The target is a cohesin domain-containing protein from the Microgenomates group.

Target sequence: MKKIILLFAFTLLLFHSFTLNQALAKKKIIRRSGSGVVSTGTRLVIKPRLRSDRRALIVNFSNLGVVSSFSYELNYDSNGIPQGVAGTVTPKGEGNTQRELLFGTCSRNVCRYHTGISGMKFVVTSTLKSGLRVRKTFRVRV

Starting binder sequence: MREELARRFPDYEVREYAVRRDGELNVQLQRKEGPPAFLGYSGRRFEEAVRAFERFIRAFERAAA

Predicted structure:
Amino acid sequence: MKKIILLFAFTLLLFHSFTLNQALAKKKIIRRSGSGVVSTGTRLVIKPRLRSDRRALIVNFSNLGVVSSFSYELNYDSNGIPQGVAGTVTPKGEGNTQRELLFGTCSRNVCRYHTGISGMKFVVTSTLKSGLRVRKTFRVRV
Amino acid sequence: MREELARRFPDYEVREYAVRRDGELNVQLQRKEGPPAFLGYSGRRFEEAVRAFERFIRAFERAAA
């Protein structure tokens, strides 16, 4: 009798610990409603900002309804060694999305951040539903 | 696909190759020899990852020359 109850309680504790570990890597997608907005523009809205510890670039993309797809490239040097990160997004109906671009790598919840960062350039290329391609460049002082 | 990346980019080690539940591909390459250079890609198509890595590598080699 007691052994069955202990096994059940122990299993519940393990589930709670497991769920905490999953929260660290999730991308957050924030849906934007574009309906009823008068002239929000014909362009993807891009708002990059440094994370408070200056170890990542947080990029909010909104007005996704005007693009068929967009891609981004982040380039920087770390102690003179070039680093590159890219991505492509094909919206499936969401109005907004977010990316967190770490200046470094994470493996098994262990992160190693790059130091001596310079020359950071963030480039977004979008393909509008009209067929027009638009490029925007952001230079980021880290 | 991991094996094809290793074949296409022999100077780079595949540090991560993952397909998430929503179909998103996450790939990381790191240069095997010399100063460590990291290349990352996130998106849905393998061919787009390959093209992004080719662009980065060309740019890195140009800067080193």

All structures and binding changes described here are computed predictions, not measurements.

## Step 1: positions 24 and 60

Glu24Asp/Phe60Tyr comes out behind the starting design in the prediction, so the start remains the template for further mutation. Binder position 24, in strand 2, only grazes the target before and after. In helix 2, Phe60 rests against target Pro82 and Gln83, whereas Tyr60 meets Ile81 instead. The added hydroxyl may displace the ring, but neither mutation is tested alone.

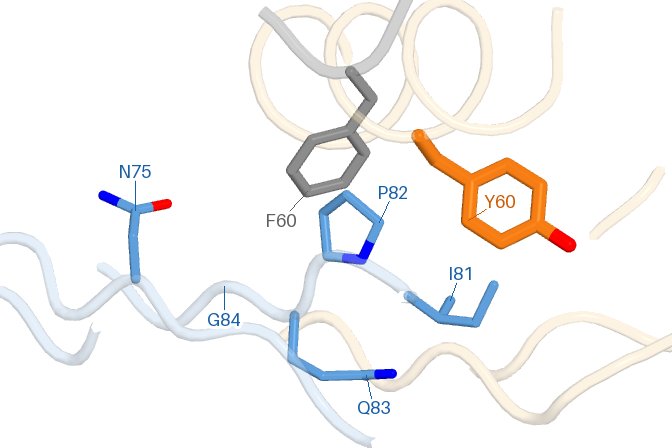
Phe60Tyr near target Ile81, Pro82 and Gln83, with the old side chain gray, the new one orange and target residues blue. Each close-up shows one of several predicted models, with close polar atoms joined by dashes; the text goes by what most predictions agree on, which may be fewer bonds.

## Step 2: position 37

Ala37Leu is a far poorer predicted binder and is dropped. This binder loop residue lightly brushes target Ile81, Pro82 and Gln83 as alanine, and only the latter two as leucine. The larger hydrophobic side chain gains no packing, though so small a change in contacts does not explain the size of the loss.

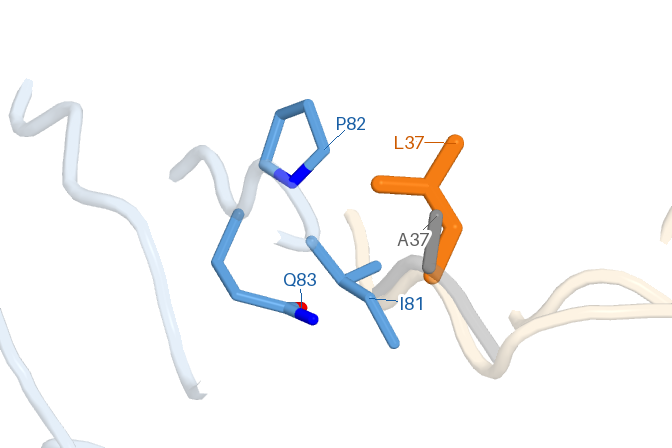
Ala37Leu beside target Ile81, Pro82 and Gln83.

## Step 3: position 41

With Tyr41Asn, the design falls far behind in the prediction, and the template stands. Tyr41, in binder strand 3, lies against target Ala86 and Gly87 and hydrogen-bonds to Thr88. The variant cannot be placed reliably on the target, perhaps because a short amide cannot cover the surface that the ring does.

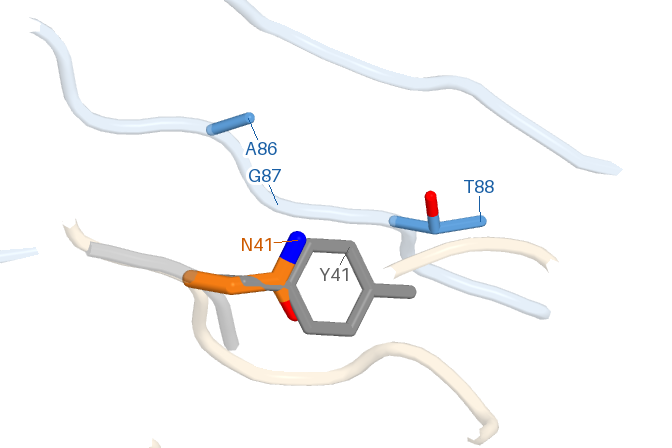
Tyr41Asn, overlaid on the earlier design's pose, with target Ala86, Gly87 and Thr88.

## Step 4: position 42

Ser42Glu is a better predicted binder and becomes the template. The glutamate keeps this strand 3 position's backbone hydrogen bonds to target Ala86 and Thr88, while adding packing against Ile29 and a salt bridge to Arg31. Its reach and negative charge appear to suit this basic patch. Binder Glu16 also gains a salt bridge to target Lys26, although binder Arg20 now approaches the similarly charged target Arg31.

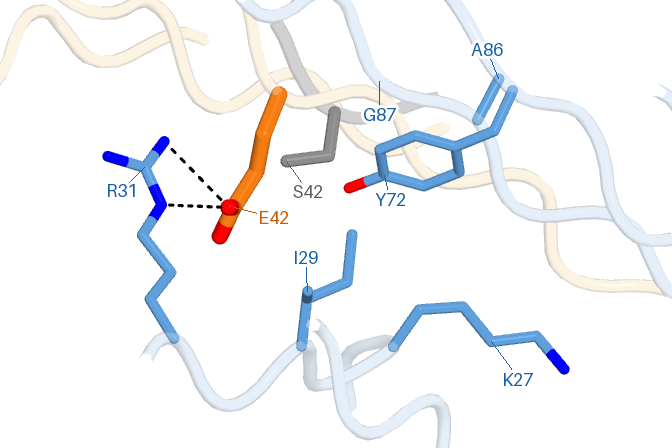
Ser42Glu with target Ile29, Arg31 and Ala86.

## Step 5: position 36

The prediction puts Pro36Ser behind the template, and it is discarded. Either residue at this binder loop position makes a backbone hydrogen bond to target Gln83, but neighboring binder Ala37 loses its packing on target Pro82. Proline's rigidity may help hold the loop against the target.

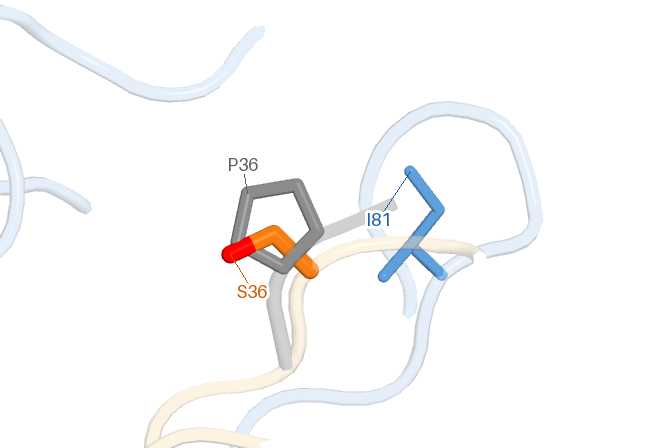
Pro36Ser near target Ile81, with the old binder overlaid on the new pose.

## Step 6: positions 15 and 16

Arg15Met/Glu16Lys is a poorer predicted binder and is not kept. In binder strand 1, Arg15 only skims target Ala23 and Leu24, while Glu16 forms a salt bridge with Lys26. Neither replacement holds a steady contact, and binder Gln28 loses its contacts with target Lys26 and Lys27. Repulsion between lysines is plausible, but the two mutations' effects cannot be separated.

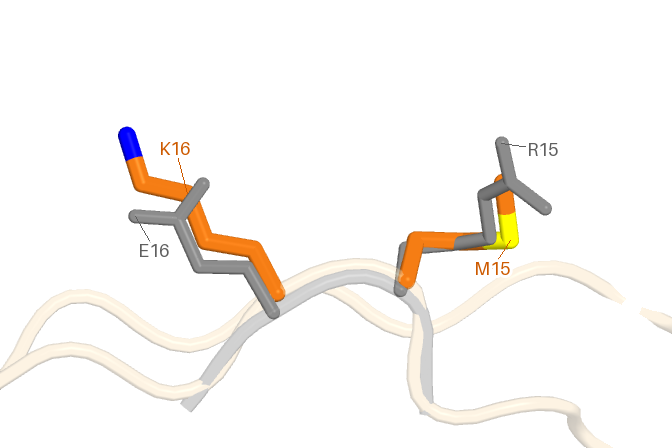
Arg15Met/Glu16Lys, with the old binder overlaid on the new pose and no target residue close enough to draw.

## Step 7: position 38

Phe38Thr comes out about level in the prediction, leaving the template unchanged. Threonine gives up this strand 3 residue's packing on target Ala25, Lys27 and Thr105, but keeps the backbone hydrogen bonds to Gln83 and Gly84 and adds a further bond to Gln83. That bond, with binder Pro36 now touching target Ile81, may offset both the missing ring and the loss of binder Glu16's salt bridge.

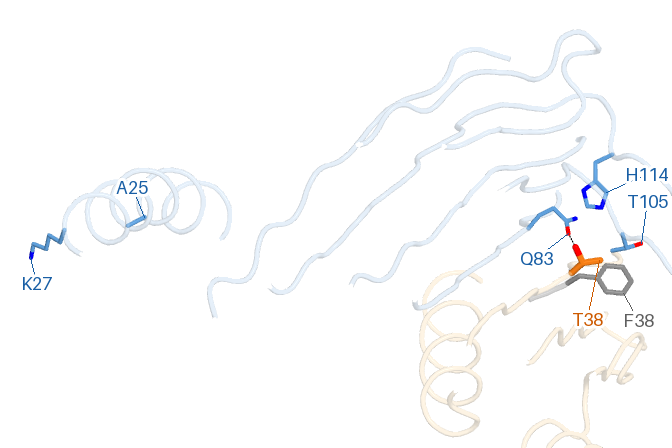
Phe38Thr among target Ala25, Lys27, Gln83 and Thr105.

## Step 8: positions 40 and 42

Gly40Asn/Glu42Phe lands far behind in the prediction and is set aside. In the template, these strand 3 residues pair through their backbones with target Gly84, Ala86 and Thr88. The variant has no dependable modelled placement. Asparagine may crowd the paired strands, and phenylalanine cannot form the salt bridge to target Arg31, so either could be responsible.

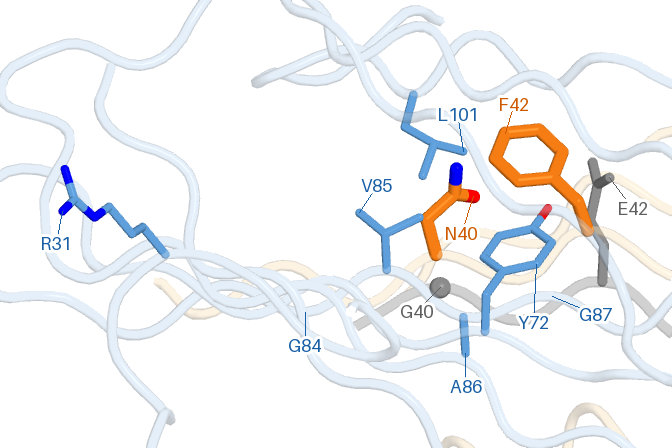
Gly40Asn/Glu42Phe near target Arg31, Gly84, Val85 and Ala86.

## Step 9: positions 40 and 56

A poorer predicted binder results from Gly40Pro/Phe56Ile, so the template stays. Pro40 touches target Lys28 and Val85 and still bonds to Ala86, but loses the backbone bond to Gly84, consistent with proline's lack of an amide hydrogen. In binder helix 2, Phe56 spans target Glu73, Asn75 and Gly84 through Ala86, whereas Ile56 reaches only Glu73 and Gly84. Both losses may contribute.

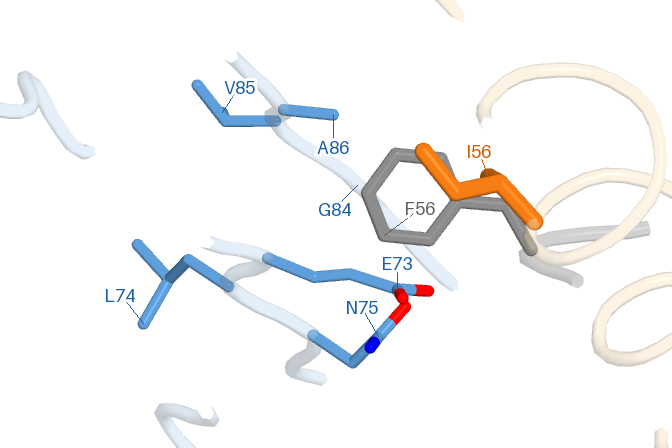
Phe56Ile against target Glu73, Asn75, Gly84, Val85 and Ala86.

## Step 10: position 41

Tyr41Gly is a much poorer predicted binder and is dropped. Glycine leaves no side chain to cover target Ala86 and Gly87 or bond to Thr88, and the variant's placement is uncertain. Together with the asparagine result, this suggests that the tyrosine anchors binder strand 3.

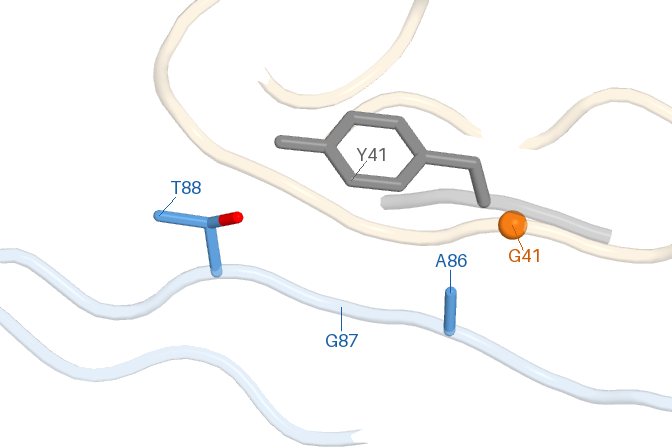
Tyr41Gly beside target Ala86, Gly87 and Thr88.

## Step 11: position 56

Phe56Trp trails the template by a wide margin in the prediction and is not adopted. Despite its size, tryptophan retains only target Gly84 and Ala86, losing Glu73, Asn75 and Val85. Binder Ala37 and Leu39 also lose their packing on target Pro82 and Gly84, respectively. The larger ring system probably fits poorly between the binder helix and the target sheet.

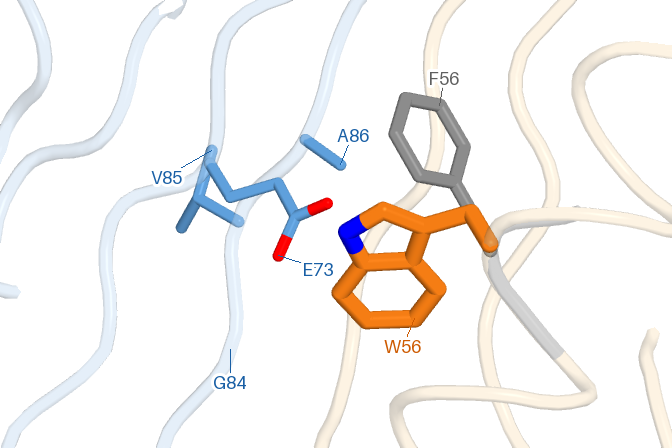
Phe56Trp with target Glu73, Gly84, Val85 and Ala86, the old binder overlaid on the new pose.

## Step 12: position 38

Phe38Trp comes out behind in the prediction, and the template is retained. Tryptophan keeps the backbone bonds and the packing on target Lys27 and Thr105, but loses Ala25. Binder Pro36 no longer bonds to target Gln83, and binder Leu39 leaves target Gly84. Since the smaller threonine is tolerated, extra bulk disturbing these neighbors is a likely cause.

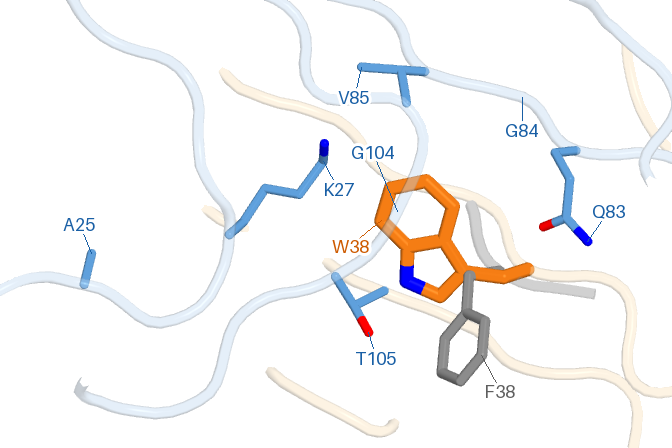
Phe38Trp near target Ala25, Lys27, Gln83 and Thr105.

## Step 13: positions 11 and 39

Asp11Gly/Leu39Ile comes out ahead in the prediction, and both mutations enter the template. Binder loop position 11 has no consistent target contact in either form, and Ile39, in strand 3, rests on target Gly84 as leucine did. Binder Arg15 gains packing on target Ala23. Isoleucine's preference for strands may help, but the contacts explain little and neither mutation can be credited alone.

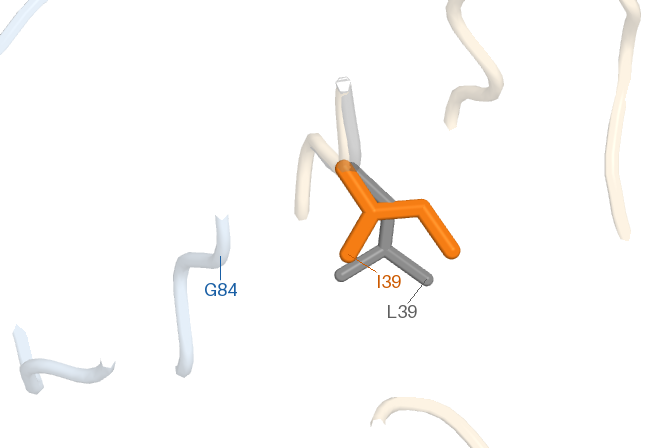
Leu39Ile against target Gly84.

## Step 14: position 35

Pro35Val makes a far poorer predicted binder and is discarded. Valine still touches target Ile81 from the binder loop, but binder Pro36 loses its backbone bond to target Gln83, and binder Arg15 its bond to the backbone of target Gln22. As at position 36, proline may matter chiefly for the loop's shape.

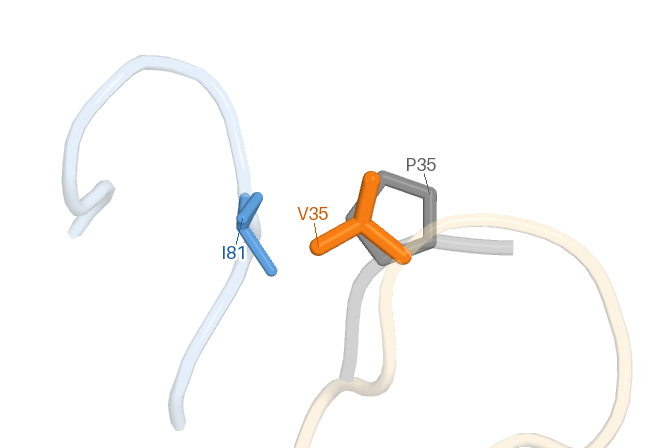
Pro35Val beside target Ile81.

## Step 15: position 60

The prediction places Phe60Leu far behind, so the template holds. Leucine keeps this helix position's contact with target Pro82 but not Gln83. Binder Ala37 also comes away from target Pro82, and binder Arg15 from target Gln22 and Ala23. The flat phenyl ring may support the surrounding interface in a way that leucine cannot.

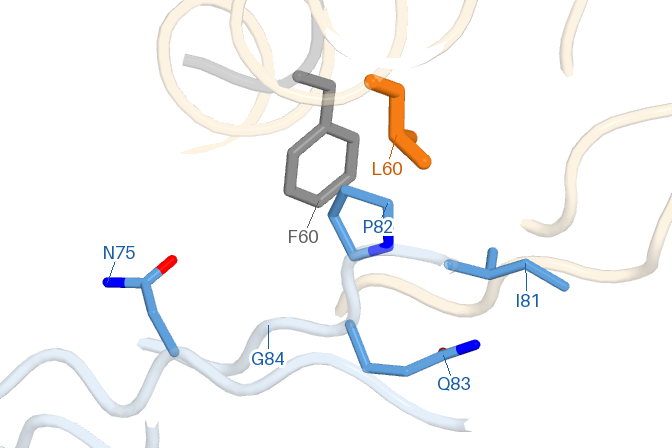
Phe60Leu near target Ile81, Pro82 and Gln83.

## Step 16: position 38

Phe38Arg is a far poorer predicted binder and is not carried forward. Arginine retains target Gly84 and Thr105 but loses the packing on Lys27 and the backbone bond to Gln83. Binder Arg15 and Glu16 also lose contacts. A long, positive side chain probably suits this lysine-rich part of the target poorly.

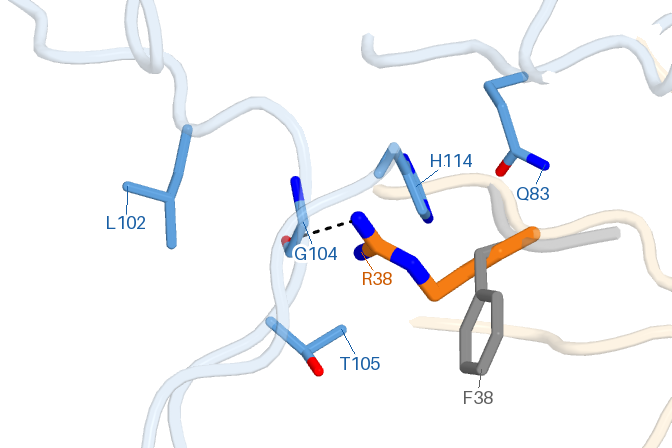
Phe38Arg near target Gln83 and Thr105, with the old binder overlaid on the new pose.

## Step 17: position 37

Ala37Thr moves ahead in the prediction and is kept. In the current template, binder Ala37 lies against target Pro82; threonine instead hydrogen-bonds to that residue's backbone. A compact side chain with a hydroxyl can apparently use a polar partner that leucine could not. The gain comes even though binder Phe60 loses its contact with target Gln83.

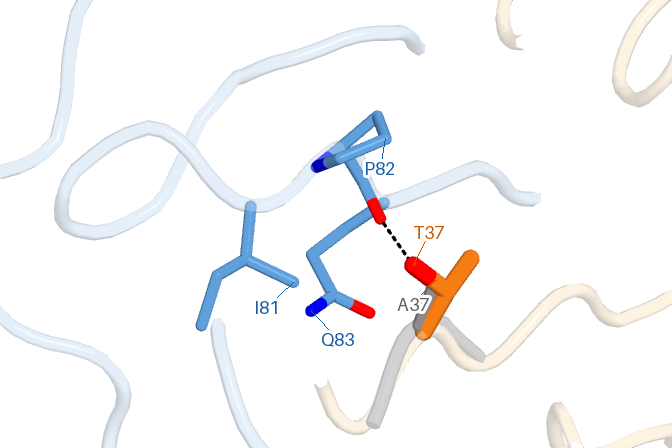
Ala37Thr beside target Ile81, Pro82 and Gln83.

## Final design and target preferences

The best design carries Asp11Gly/Ala37Thr/Leu39Ile/Ser42Glu. It is a far better predicted binder than the start, with a confidently modelled interface.

Final binder sequence: MREELARRFPGYEVREYAVRRDGELNVQLQRKEGPPTFIGYEGRRFEEAVRAFERFIRAFERAAA

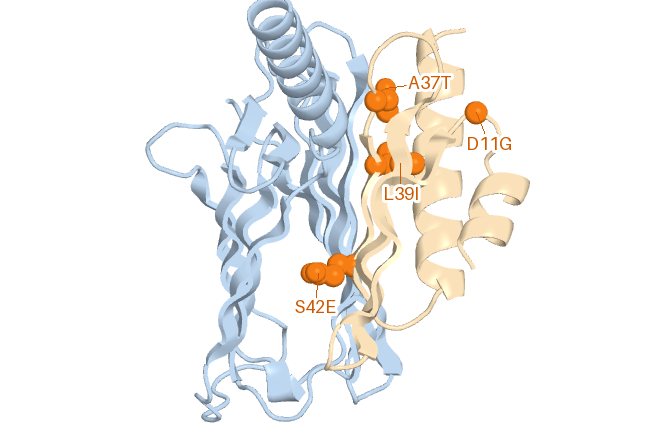
The final complex, with the target pale blue, the binder pale orange and side chains that differ from the start as orange spheres.

The predictions favor a binder strand whose positions 38, 40 and 42 pair with the target backbone from Gly84 to Thr88. Along it, they favor phenylalanine or threonine at 38, tyrosine at 41 and glutamate at 42, facing target Arg31. Gly40 and Ile39 belong to the best design, though neither position was changed alone. In the preceding loop, prolines at 35 and 36 and a hydrogen-bonding threonine at 37 suit target Ile81 through Gln83. From helix 2, phenylalanines at 56 and 60 fit best, over the target sheet and Pro82 respectively.

The predictions disfavor replacing either loop proline, shrinking Tyr41, introducing leucine at 37 or 60, and enlarging 38 or 56 to tryptophan. Added positive charge near target Lys26 and Lys27 also appears unfavorable, most clearly at binder position 38.